Nanobody edits against ribosomal protein bS6

A tyrosine set in a loop, beside a stretch of beta strands, was the most distinctive residue of this site on small ribosomal subunit protein bS6 from Spirochaetota. The strands presented a mixture of hydrophobic and charged side chains, and the binder was a nanobody of 119 residues.

Target sequence: MTKYEMMIVFDEDELAFDQCKEFLYTTLKNSDVKITEEKDMGMKDLAYEINRKKRGHYYLLNIEADSKKLLDVQKLFKISKCVLRYINLNAEE

Starting nanobody: QVQLVESGGGLVQAGGSLRLSCAASGYTRGIDGMGWYRQAPGKERELVAGIYLFDGDTYYADSVKGRFTISRDNAKNTVYLQMNSLKPEDTAVYYCAADDFRYPDSYYWGQGTQVTVSS

Modelled complex:
């Protein structure tokens, strides 16, 4: 289990925020990811627009996970209507 | 803290090319959005091009699409702006900017590099 800092930018125009949070929690749980801290940062301007969208809902997490299982999580994030952007940074270096 | 250093500005004739570089140094682990703004005298600073370093997505202002290309060197935390088919209207001070995804309300700015396009 490795510690990561995770950021997700949700696209609330497509699906309600509560639906996107449920997708996030289910996806992480199914990959045995442990959430150790989370912070709802709210709606913020994107540095550059993505898919003609200028804002997104930022959600920051500290997690513990197996690196191989996080690859599966990333694949699901890439195809989800909920996720504009996803970053996962190894906190242990 | 993060420091941004621009280079590559100068004087060029219309139709010519320049390549700008921006190197990030310091505590750069969370730097993700990097890009270029420009400001001509008496005008507001405008976003020209940007790149998200973690996934490679790019953005271009309509005024530069097809002429400018932003790219990155992942090994050096460096972003480049290739500017082709330059016009006098591209004359401005070009600023590199970056953000850290962990502190989304904060931007880091370089000192700027002058680009002058003569007719």
């Amino acid at each position: 289990m490795t510690k990561y800092e995770m950021m997700i930018v949700f696209d609330e125009d497509e699906l309600a925020f509560d639906q996107c949070k449920e997708f996030l929690y289910t996806t992480l749980k199914n990959s045995d990811v442990k959430i150790t801290e989370e912070k709802d940062m709210g709606m913020k301007d994107l540095a550059y627009e993505i898919n003609r969208k200028k804002r997104g809902h930022y959600y920051l997490l500290n997690i513990e996970a197996d690196s191989k299982k996080l690859l599966d999580v990333q694949k699901l994030f890439k195809i989800s209507k909920c996720v504009l952007r996803y970053i996962n940074l190894n906190a242990e270096e | 803290q993060v420091q941004l250093v621009e280079s590559g500005g100068g004087l060029v004739q219309a139709g010519g090319s320049l390549r700008l570089s921006c190197a990030a140094s310091g505590y750069t682990r969370g730097i993700d959005g990097m890009g270029w703004y420009r400001q001509a005298p008496g005008k507001e600073r405008e976003l020209v091009a940007g790149i998200y370093l973690f996934d490679g997505d790019t953005y271009y202002a309509d005024s530069v699409k097809g002429r400018f290309t932003i790219s990155r060197d992942n090994a050096k935390n460096t972003v480049y702006l290739q500017m082709n088919s330059l016009k006098p209207e591209d004359t401005a001070v070009y600023y590199c900017a970056a953000d850290d995804f962990r502190y989304p309300d904060s931007y880091y700015w370089g000192q700027g590099t002058q680009v002058t396009v003569s007719s």

All structures and outcomes were computed, with edits judged by interface scores, and nothing was measured experimentally. Residues are numbered sequentially along each chain, without an antibody numbering scheme.

At the start, the target's loop tyrosine, Y48, met the binder's M34 and G35 in CDR1, L47 in the framework, and Y52 and Y59 in CDR2. The binder's F54 and F101 lay against the target's I87 and L89. Salt bridges joined the binder's D32 and D55 to the target's R85, its R102 to the target's E5, and its D105 to the target's K44. Each mutant was made from the running best and compared with it.

The first mutant combined G to E at position 35 with Y to S at position 59, and predicted binding was weaker. The backbone of G35 had hydrogen bonded to the target's Y48, while Y59 had rested against the target's Y48 and E49. The mutant could not be placed reliably on the target. Either the new acid or the missing ring could have been responsible.

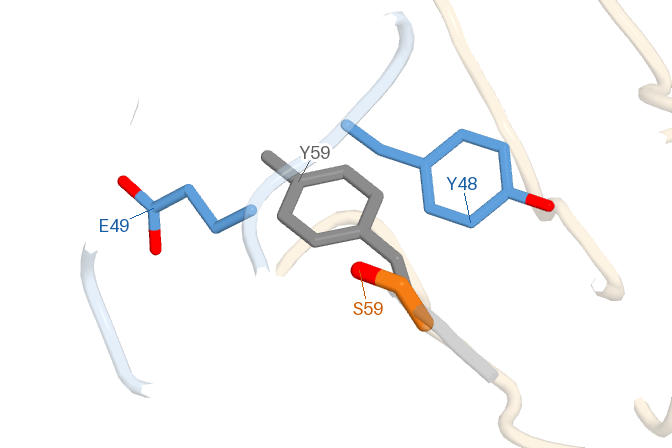
Y to S at position 59 near the target's Y48 and E49, with the old side chain in gray, the new one in orange and target residues in blue. These views use one predicted model apiece and draw its polar contacts as dashes; a bond that most other predictions lack is treated as absent in the text.

D to W at position 105, in CDR3, was predicted to impair binding. The aspartate had formed a salt bridge with the target's K44, which a bulky, neutral indole cannot do. That loss was a plausible cause, although the modelled complex was too uncertain to show where the tryptophan went.

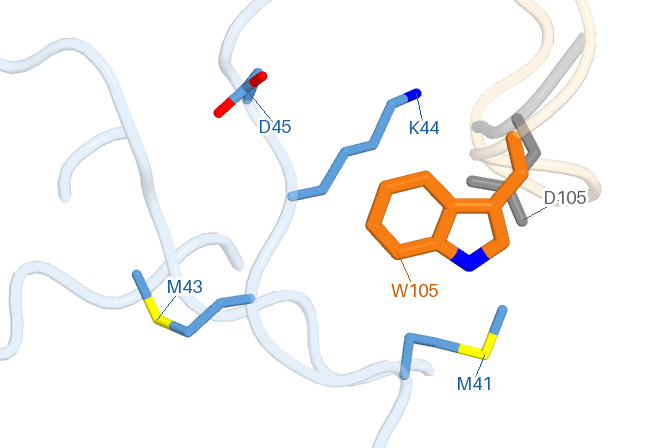
D to W at position 105, with the target's M41, M43, K44 and D45.

G to A at position 33, in CDR1, was predicted to improve binding. Glycine had only grazed the target's Y48, whereas alanine packed against it. The added methyl group probably filled a small gap beside the tyrosine, and this mutant became the running best.

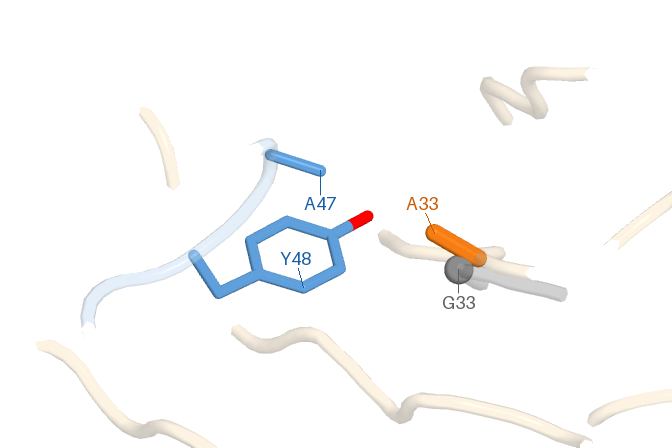
G to A at position 33, beside the target's A47 and Y48.

With Y to W at position 52, predicted binding was much weaker. This CDR2 tyrosine had hydrogen bonded to the backbone of the target's A47 and Y48 and nestled among those residues, I50 and R85. No dependable structure emerged with tryptophan, which is larger and lacks the hydroxyl. An aromatic ring alone was apparently insufficient here.

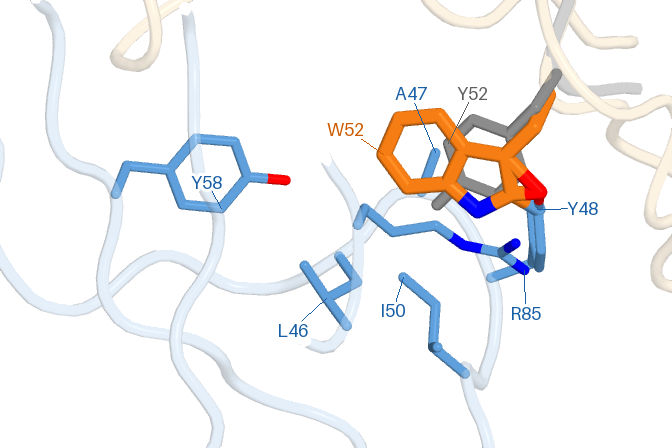
Y to W at position 52, among the target's L46, A47, Y48, I50, Y58 and R85.

I to V at position 51, in CDR2, was predicted to be harmless, leaving the score about level. Both side chains made only glancing contact with the target's Y48, so the lost carbon probably mattered little. Elsewhere, the binder's R29 gained a salt bridge to the target's E93 and its F101 reached the target's E5, with no net benefit. The edit was not kept.

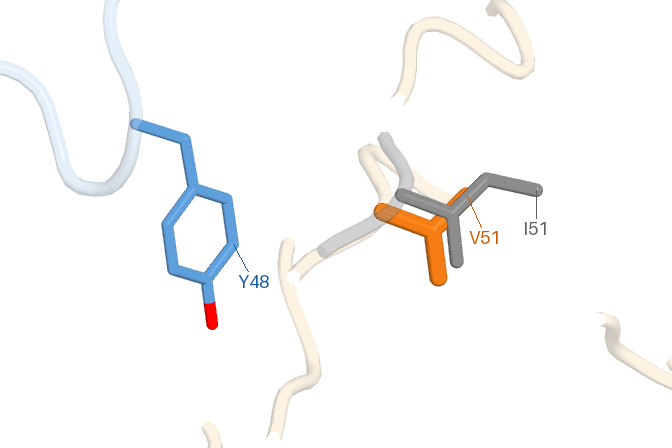
I to V at position 51, with the target's Y48.

The next mutant paired Y to D at position 52 with D to E at position 55, and it was far inferior by the score. It gave up the tyrosine's packing and hydrogen bonds at the target's loop and lengthened an acid that had paired with the target's R85. Its placement was uncertain. Losing the ring seemed the more drastic change, but the pairing left each edit's share unknown.

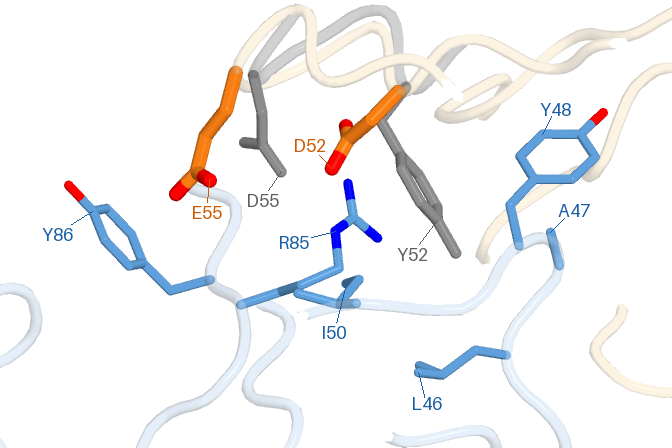
Y to D at position 52 and D to E at position 55, with the mutant laid onto the earlier design's pose near the target's A47, Y48, I50, R85 and Y86.

Y to F at position 59 was predicted to diminish binding. Phenylalanine lay against the target's Y48 and E49 just as tyrosine had, so the contacts did not explain the result. The hydroxyl may have suited these partly polar surroundings better than a bare ring.

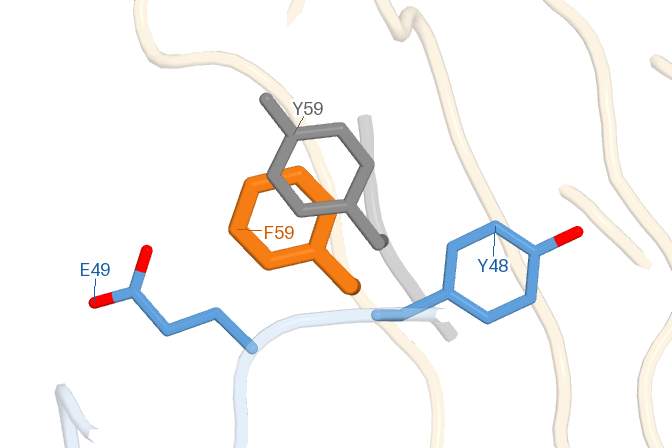
Y to F at position 59, beside the target's Y48 and E49.

D to Y at position 32, in CDR1, was predicted to be very harmful. The aspartate had formed a salt bridge with the target's R85 and touched its I87, and the mutant had no trustworthy binding arrangement. Tyrosine both removed a charge and added a large ring, effects that this mutant alone could not separate.

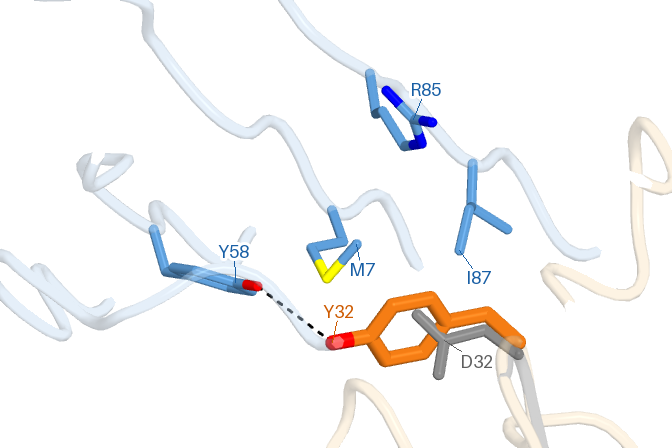
D to Y at position 32, with the target's M7, Y58, R85 and I87.

In CDR3, D to N at position 99 together with Y to W at position 107 was predicted to boost binding greatly. D99 had brushed the target's A47, and N99 had no lasting contact with the target. Y107 had lacked any steady contact, but W107 settled against the target's A47 and Y48. The larger ring may have reached a surface that tyrosine could not, and removing a charge near that loop may also have helped. Neither edit was tested alone, and both entered the running best.

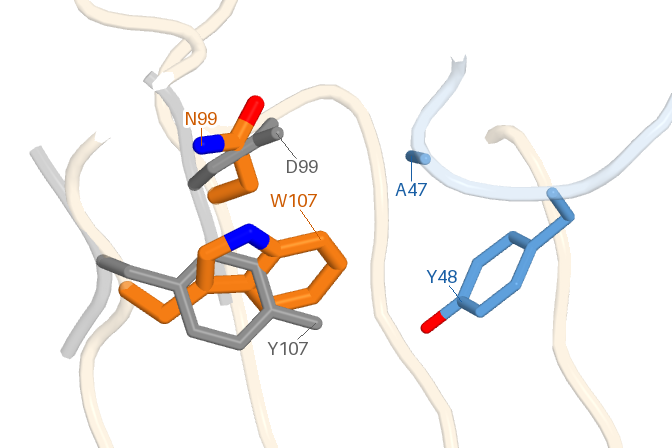
Y to W at position 107 and D to N at position 99, with the target's A47 and Y48.

D to Q at position 32 left predicted binding about the same. The salt bridge to the target's R85 and the packing against its I87 gave way to light contact with its M7, A47, R85 and I87, while the binder's F101 gained contact with the target's L60. The charge therefore seemed dispensable, suggesting that tyrosine's bulk or shape had been the earlier problem. The running best kept its aspartate.

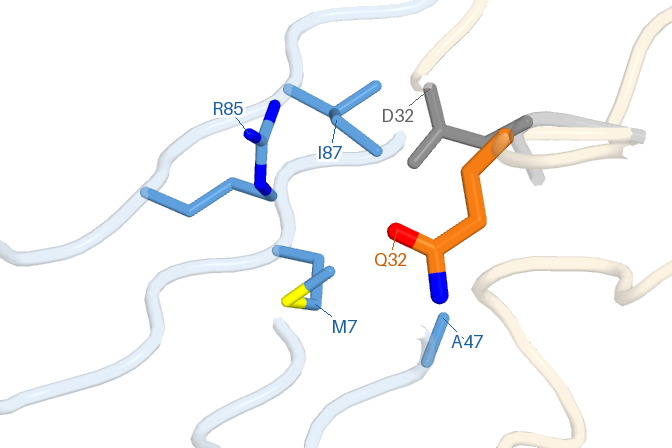
D to Q at position 32, among the target's M7, A47, R85 and I87.

Changing D to P at position 55, in CDR2, made predicted binding weaker. The salt bridge to the target's R85 disappeared, and proline found no steady partner. Next door, the binder's F54 gained a backbone hydrogen bond to the target's R85 but came away from its I87, so proline may have reshaped the loop as well as removing the charge.

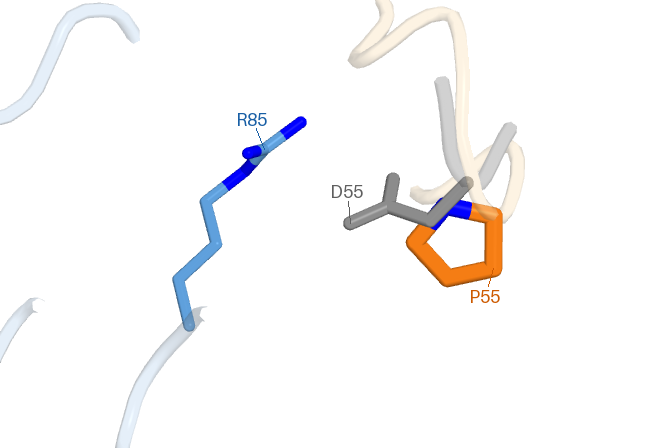
D to P at position 55, with the target's R85.

D to V at position 55 was inferior by the score. Valine lost the salt bridge to the target's R85 and made no consistent contact in its place. Since valine lacks proline's ring constraint on the backbone, the missing charge was the simplest explanation for both mutants.

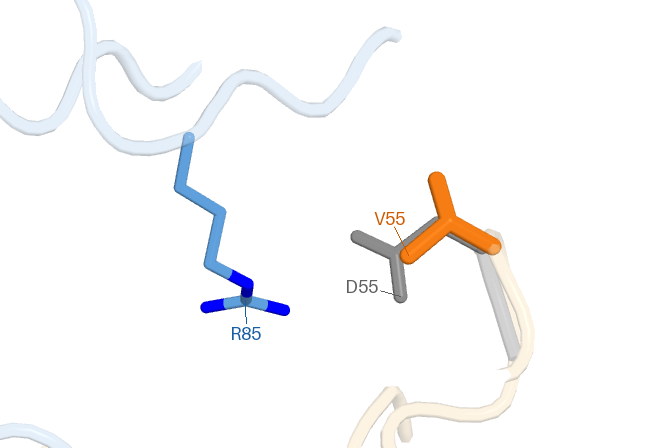
D to V at position 55, with the target's R85.

Y to S at position 52 was predicted to impair binding severely, and the complex could not be modelled with confidence. Serine kept a hydroxyl, but on a side chain probably too short to reach the backbone of the target's A47 and Y48 or to fill the space by its I50 and R85. Taken with the tryptophan and aspartate mutants, this suggested that the position needed tyrosine's particular combination of ring and hydroxyl.

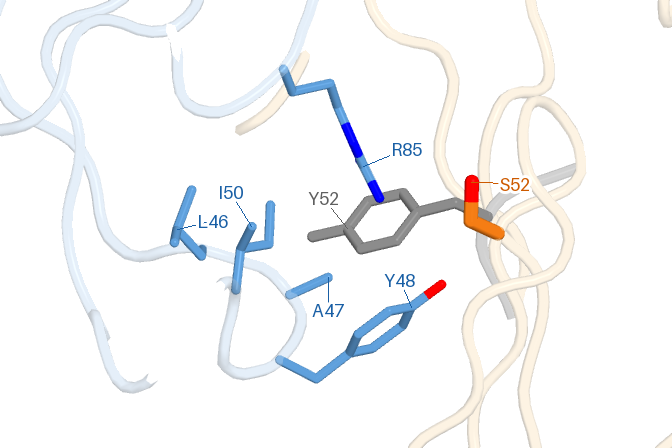
Y to S at position 52, among the target's L46, A47, Y48, I50 and R85.

For the mutant with R to F at position 29 and R to Q at position 102, predicted binding was weaker. In CDR1, R29 had lain along the target's L89 and hydrogen bonded to the backbone of its N90, whereas F29 packed against the target's E5, L89 and A91. In CDR3, Q102 still touched the target's E5 but could not form the salt bridge. The binder's F54 and F101 also gained packing, against the target's L89 and L60 respectively. The extra packing apparently did not repay the lost polar interactions, though neither edit could be blamed separately.

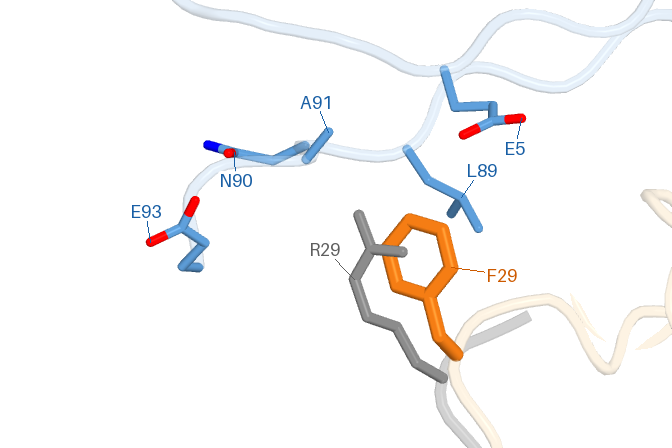
R to F at position 29, with the target's E5, L89, N90, A91 and E93.

D to I at position 105 was predicted to diminish binding sharply. In the running best, the aspartate both lay against the target's K44 and paired with its charge, while isoleucine held no stable contact. As with tryptophan, a hydrophobic side chain seemed a poor substitute for an acid facing this lysine.

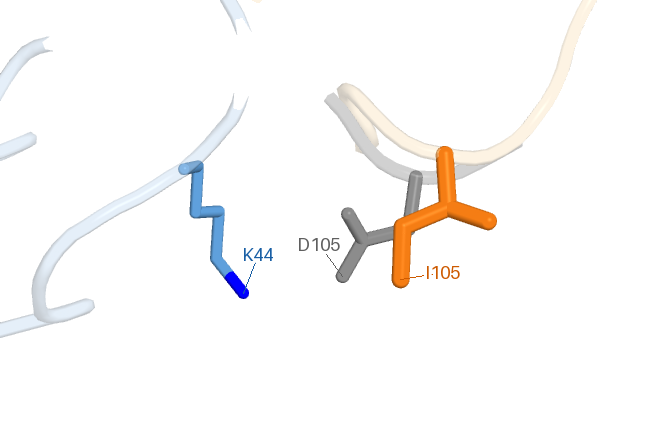
D to I at position 105, with the target's K44.

Combining R to L at position 29 with G to R at position 35 gave a mutant that was far inferior by the score. L29 lost the hydrogen bond to the target's N90 and only skimmed its I87 and L89. R35 lost glycine's backbone hydrogen bond to the target's Y48 and scarcely met that residue or its neighbour A47. The binder's M34 and L47 also lost their contacts with the target's Y48, and its Y59 left the target's E49. Both parts of the interface appeared to loosen, and the cost could not be assigned to one edit.

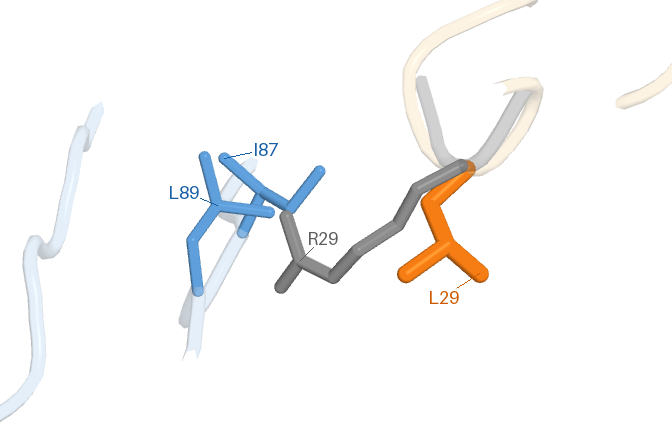
R to L at position 29, with the old binder laid onto the new pose near the target's I87 and L89.

D to F at position 55 was predicted to be harmful. Phenylalanine found a contact with the target's Y86 but surrendered the salt bridge to its R85. In line with proline and valine, this suggested that the charge pair was worth more here than nonpolar surface.

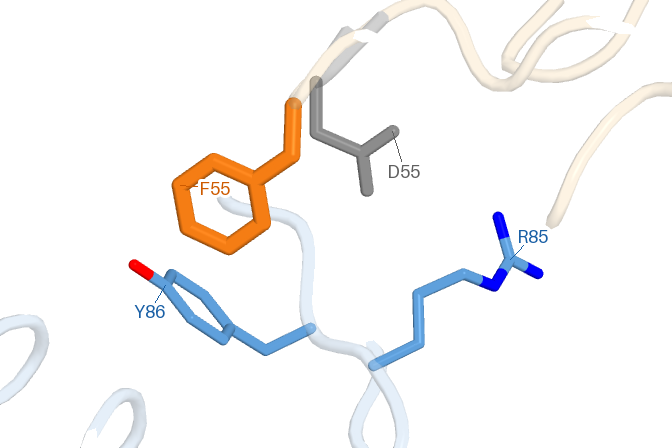
D to F at position 55, beside the target's R85 and Y86.

With G to K at position 35, predicted binding was stronger. In place of glycine's backbone hydrogen bond to the target's Y48, lysine packed against the target's A47 and hydrogen bonded to its backbone. The binder's M34 and L47 lost their contacts with the target's Y48, and its Y52 changed the way it hydrogen bonded to that residue. Meanwhile, the binder's R29 gained a salt bridge to the target's E93, and its F54 gained packing against the target's L89. Lysine's slender chain and terminal amine may have fitted the loop in a way that glutamate and arginine did not, although those were tried only alongside other edits. This mutant became the running best.

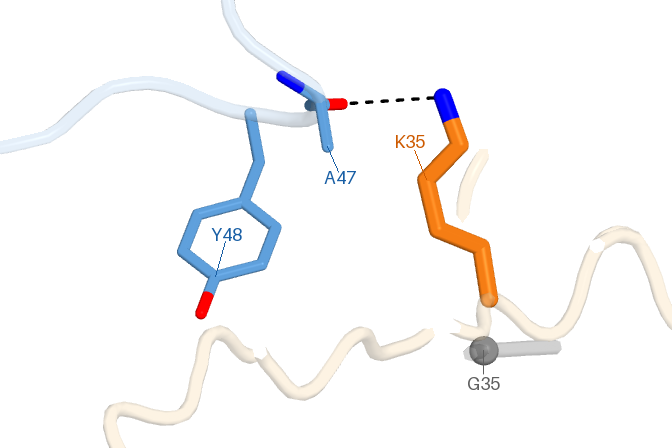
G to K at position 35, beside the target's A47 and Y48.

The best design overall carried G to A at position 33, G to K at position 35, D to N at position 99 and Y to W at position 107. Its predicted binding was much stronger than that of the starting nanobody, and its interface was modelled with confidence.

Final nanobody: QVQLVESGGGLVQAGGSLRLSCAASGYTRGIDAMKWYRQAPGKERELVAGIYLFDGDTYYADSVKGRFTISRDNAKNTVYLQMNSLKPEDTAVYYCAANDFRYPDSWYWGQGTQVTVSS

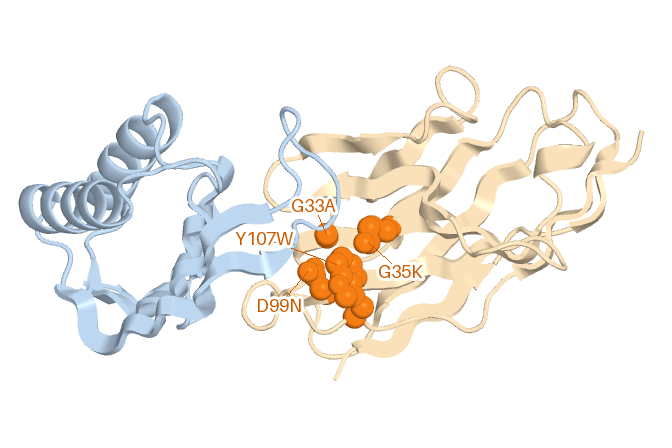
The whole final complex, with the target in pale blue, the binder in pale orange and the side chains that differ from the start as orange spheres.

The predictions favored a binder that fitted closely around the target's A47 and Y48 and hydrogen bonded to their backbone. On the binder, that meant tyrosine at position 52, tyrosine over phenylalanine at 59, alanine at 33, lysine at 35, and tryptophan at 107 together with asparagine at 99. Over the strands, the binder's F54 and F101 covered the target's I87 and L89, and its P104 lay against the target's M41, K44 and Y58, though these binder positions were never varied.

The predictions also favored aspartates at binder positions 55 and 105, facing the target's R85 and K44, and keeping the arginines at 29 and 102, which were edited only in combinations. Position 32 accepted either aspartate or glutamine. The changes to avoid, by these computations, were replacing the binder's Y52 with a larger or smaller side chain, putting a bulky ring at position 32, and trading the acids at 55 or 105 for hydrophobic residues.